User: The target is PncC, a bacterial nicotinamide-nucleotide amidohydrolase, and the binder is a 76-residue minibinder.

Target sequence: MDTYLISRAVAELGECLKVHDNVLATAESCTGGLLASTLTDVAGSSDWFAGSVVAYANAVKSDLLGVSSEVLEKHGAVSEPVVLAMAEGVLKTVGADFSVAISGIAGPSGGTPDKPVGTVWMAWAWPGGSRAKSYRFNGDRTAVKEQSVMAAINGLLGVVK

Starting binder: SKEQLEALEAFLEASAKQGKEIPFSELYQAFTELLKGKSKKQKDKLFDIYFDLSQGRVDPEEVKKLIEKIKAIEAQ

Where does the binder sit?

Advisor: Its second and third helices lie against the target's N-terminal and C-terminal helices and a neighboring strand. All structures and binding changes here are computed, with no measurement to confirm them.

User: Is L35R, in the binder's second helix, an improvement or a regression?

Advisor: A large predicted regression. Leucine rests against target Y4 and L5. Arginine keeps Y4 and forms a salt bridge with target D2 but loses L5, suggesting that the charge pair cannot replace the nonpolar contact.

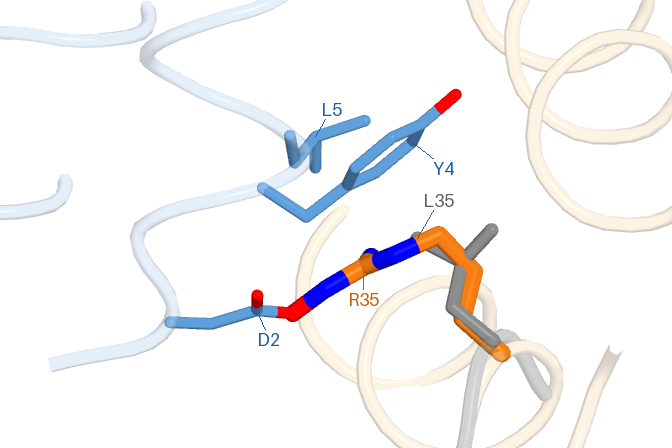
L35R near target D2, Y4 and L5, with the old side chain gray, the new one orange and target residues blue. Throughout, dashed lines are the polar contacts of just the one model drawn; the description keeps to bonds found in a majority of the models.

User: Should F24S, in the same helix, keep, gain or lose binding?

Advisor: It is predicted to lose binding. The ring nestles among target Y135, F137, Q147, M150 and A151, whereas serine reaches only Y135, probably leaving this largely hydrophobic pocket underfilled.

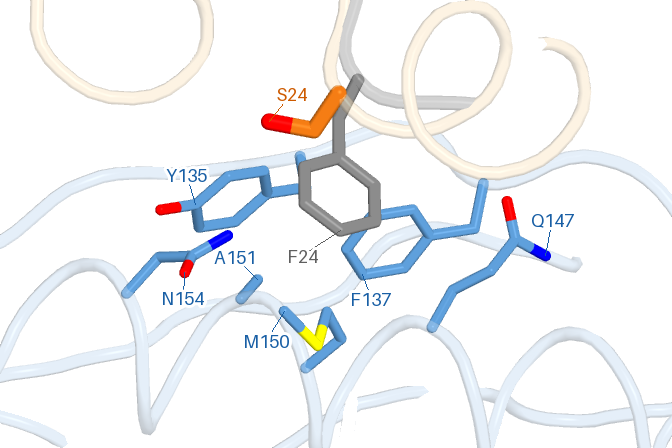
F24S with target Y135, F137, M150 and A151.

User: Is Y50F, in the third helix, affinity-enhancing, affinity-reducing or neutral?

Advisor: Affinity-enhancing, by prediction, and it becomes the current lead. Phenylalanine retains target L5 and M150 while giving up tyrosine's contact and hydrogen bond with N154. Elsewhere, binder S25 gains contact with target F137 and another hydrogen bond to N138. The hydroxyl may cost more to bury than its bond repays.

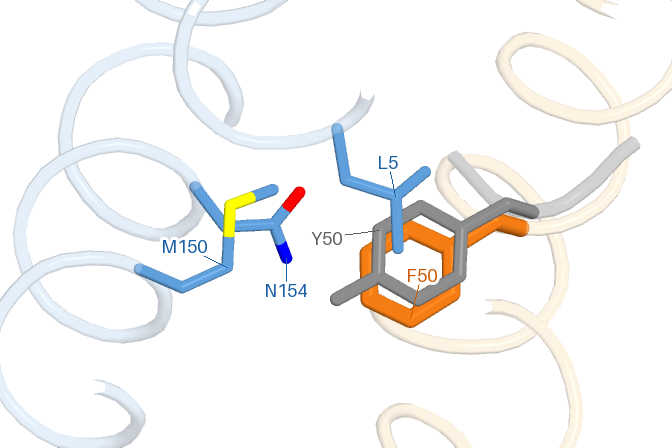
Y50F with target L5, M150 and N154.

User: Does A10K with F51Y improve, impair or maintain binding?

Advisor: The pair likely maintains predicted binding, and neither is carried forward. Binder position 10, in the first helix, has no lasting target contact either way. In the third helix, F51 lies against target L157, G158 and K161. Tyrosine loses K161 but hydrogen-bonds to the backbone of L157 and G158, possibly an even trade.

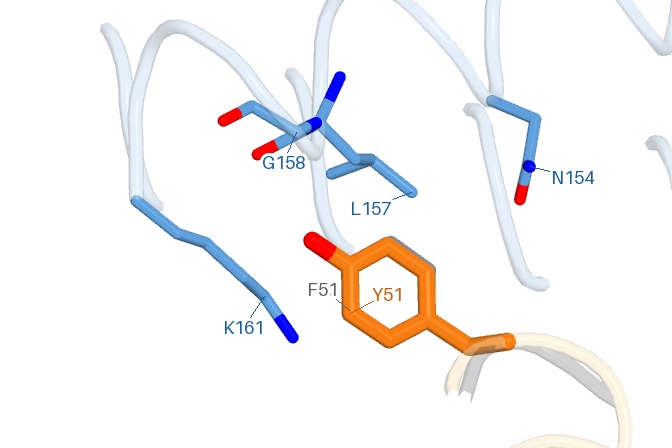
F51Y with target L157, G158 and K161.

User: Is F24Y a step forward or back from the current lead?

Advisor: A predicted step back. Tyrosine keeps target Y135, F137 and A151 but loses M150 and N154, which phenylalanine reaches in this lead. The hydroxyl forms no hydrogen bond to the target and may push the ring out of place.

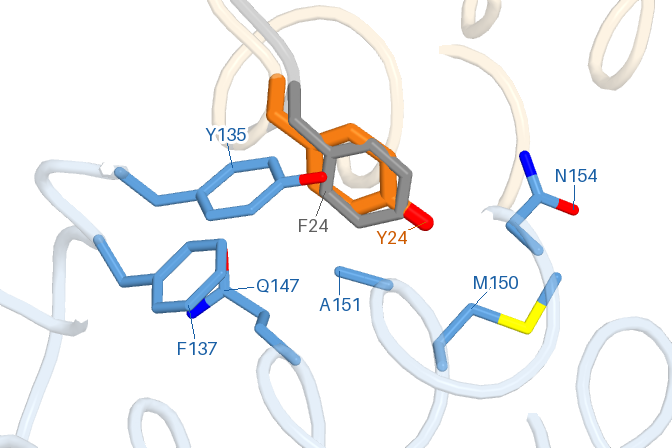
F24Y with target Y135, F137, M150 and N154.

User: Would F24Q with F50Y keep, gain or lose binding?

Advisor: This variant is expected to lose binding. Glutamine retains only target Y135 from the pocket. Tyrosine recovers its hydrogen bond to target N154, while binder S54 loses its own. Either substitution could contribute, since tyrosine at 50 already compares poorly with phenylalanine.

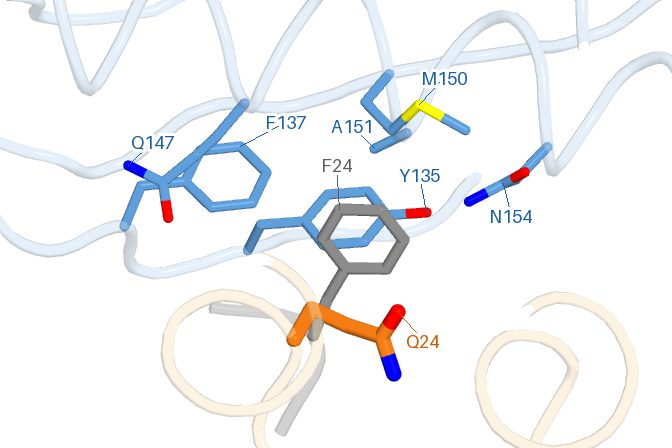
F24Q with target Y135, F137, M150 and A151.

User: How would you classify K40A, in the third helix?

Advisor: Neutral in predicted affinity, so the lead is unchanged. Lysine and alanine both only graze target Y4, leaving little to gain or lose.

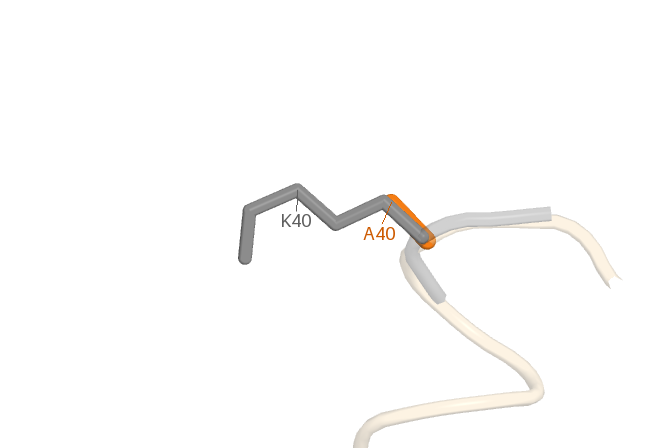
K40A, with no target residue near enough to draw.

User: What is your estimate for S25Y with F47D?

Advisor: The pair likely impairs predicted binding severely. The variant has no reliable modelled placement, so its new contacts are unknown. In the lead, S25 in the second helix hydrogen-bonds to target N138 and Q147, and F47 in the third leans on target R8 and A9. Tyrosine might crowd the first site, and aspartate removes a broad nonpolar surface from the second, but their effects cannot be separated.

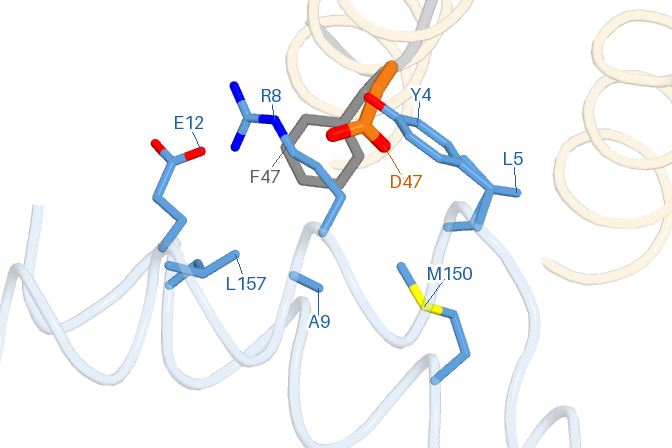
F47D, overlaid on the earlier design's pose, with target L5, R8, A9 and E12.

User: Is F24N an improvement or a regression?

Advisor: A large predicted regression. Asparagine gives up the pocket contacts and only brushes target N154. Binder S25 also loses its hydrogen bonds to target N138, and binder Y28 its bond to E146. Despite new contacts nearby, a small polar residue here seems to unsettle its neighbors.

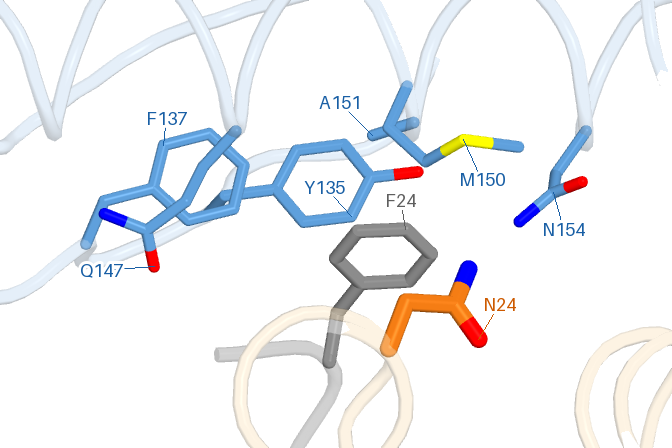
F24N with target Y135, F137, M150 and N154.

User: Should F24I with Y28K keep, gain or lose binding?

Advisor: A heavy loss is predicted, and the binder cannot be placed with confidence. In the lead, Y28 sits one helical turn from F24, lying against target L5, Q147 and M150 and hydrogen-bonding to E146. Removing both rings plausibly strips the core of the interface, though neither substitution can be blamed alone.

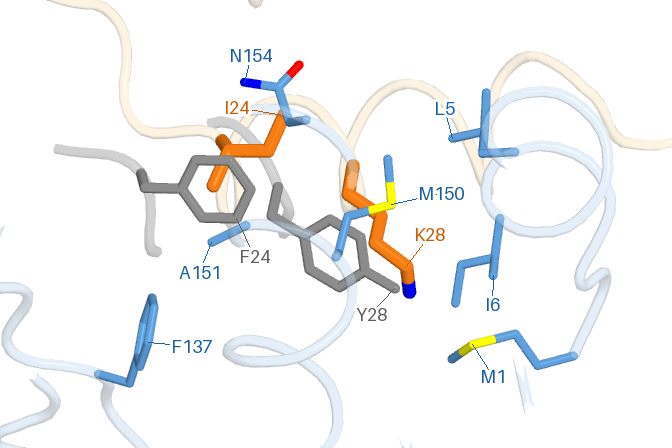
Y28K and F24I with target L5, F137, M150 and A151.

User: And how does F24R classify?

Advisor: Strongly affinity-reducing, by prediction, with no dependable bound arrangement to inspect. A charged side chain presumably suits the pocket around target F137 and M150 poorly, in line with the losses from polar replacements.

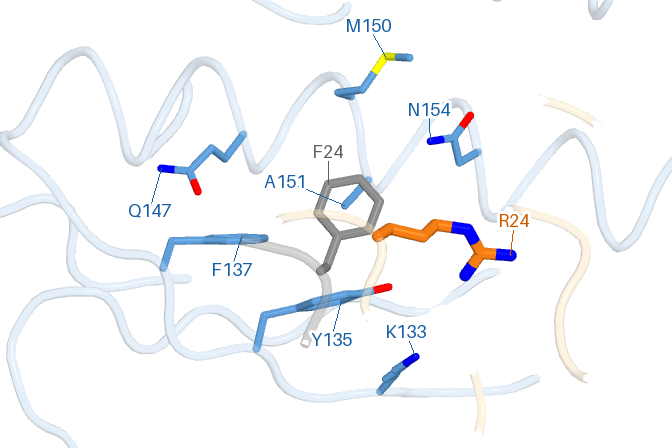
F24R with target K133, Y135, F137 and M150.

User: Does I22P with T32N improve, impair or maintain binding?

Advisor: The pair likely improves predicted binding, and this variant, which retains Y50F, becomes the current lead. Binder position 22, in a loop, makes no steady target contact before or after. In the second helix, T32 skims target L5, and asparagine skims T3 and L5. These contacts do not explain the gain. Proline might stiffen the loop, but neither substitution is tested alone.

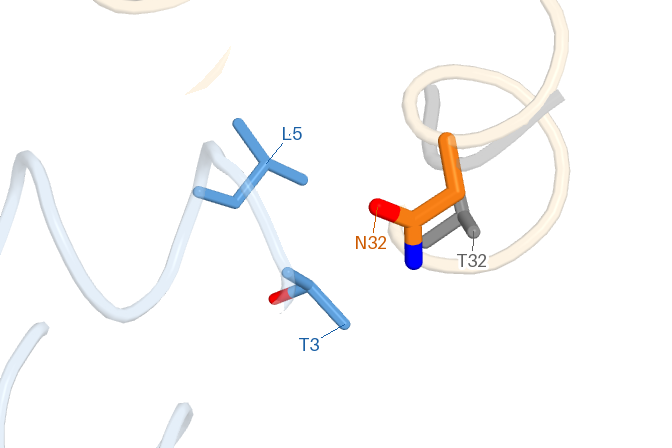
T32N with target T3 and L5.

User: Is E21W with Y28M better or worse than the current lead?

Advisor: Far worse, as computed. Binder E21, in the loop, forms a salt bridge with target K133, while tryptophan finds no lasting contact. Methionine at 28 touches target M1, Q147 and M150 but loses L5 and tyrosine's hydrogen bonds to T3 and E146. Both sets of losses may matter.

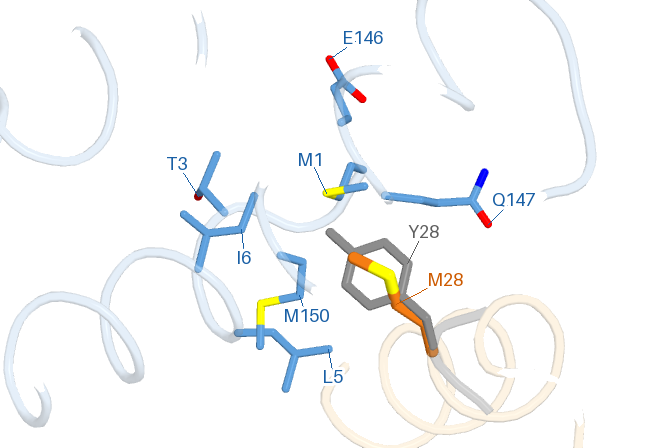
Y28M with target T3, L5, E146 and M150.

User: Would E21Y keep, gain or lose binding?

Advisor: It is expected to lose binding. Tyrosine hardly reaches target K133, and the salt bridge is gone. With tryptophan also failing to engage, this position appears to need negative charge more than bulk.

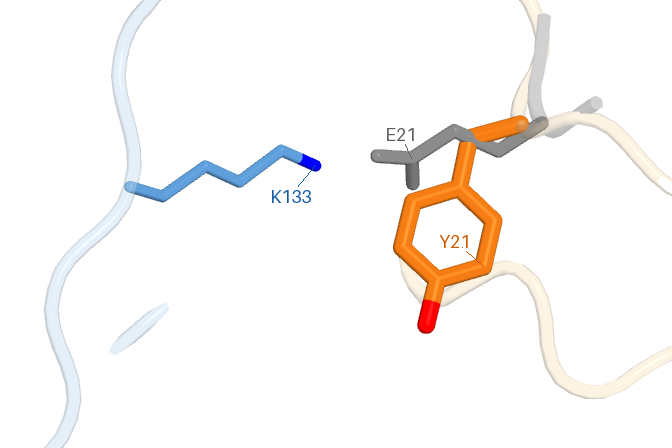
E21Y with target K133.

User: How would you classify S25A with K43F?

Advisor: Affinity-reducing, in the prediction. Alanine keeps contact with target F137 but cannot make serine's hydrogen bonds to N138 and Q147. In the third helix, phenylalanine at 43 adds target R8 to lysine's contact with Y4, yet binder L35 loses Y4 and binder D44 loses a backbone hydrogen bond to it. Either site could account for the decline.

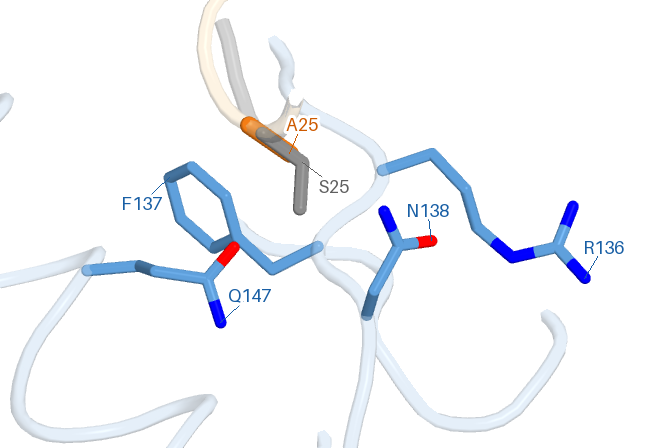
S25A with target F137, N138 and Q147.

User: What is your estimate for Q4M, in the binder's first helix?

Advisor: It likely maintains predicted binding and is not carried forward. Neither side chain holds a contact with the target. Binder S25 loses a hydrogen bond to target N138, with no evident overall cost.

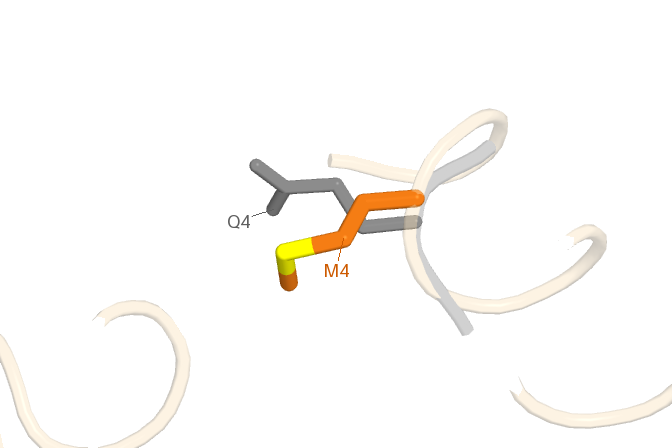
Q4M, with no target residue within drawing range.

User: Which design is best overall?

Advisor: The one carrying I22P, T32N and Y50F. It is predicted to bind better than the start, with a confidently modelled interface.

Final binder: SKEQLEALEAFLEASAKQGKEPPFSELYQAFNELLKGKSKKQKDKLFDIFFDLSQGRVDPEEVKKLIEKIKAIEAQ

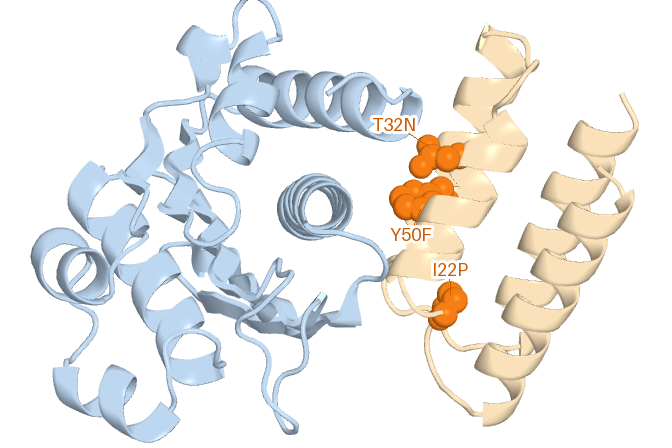
The final complex, with the target pale blue, the binder pale orange and side chains that differ from the start as orange spheres.

User: What does this target want from a binder?

Advisor: The predictions favor a hydrophobic core with polar contacts around it. The clearest preference is phenylalanine at binder position 24, among target Y135, F137, M150 and A151, where even tyrosine falls short. They also favor phenylalanine over tyrosine at 50, against target L5 and M150, leucine at 35, against Y4 and L5, and glutamate at 21, opposite K133.

Paired substitutions suggest, less firmly, keeping the binder's small hydrogen-bonding S25, its aromatic Y28 and F47, and K43, and adopting P22 and N32 together. Position 51 appears to accept phenylalanine or tyrosine, while 4, 10 and 40 tolerate the changes tried. The predictions argue against polar or charged residues at 24, against trading the nonpolar contact at 35 for a salt bridge, and against replacing the charge at 21 with an aromatic ring.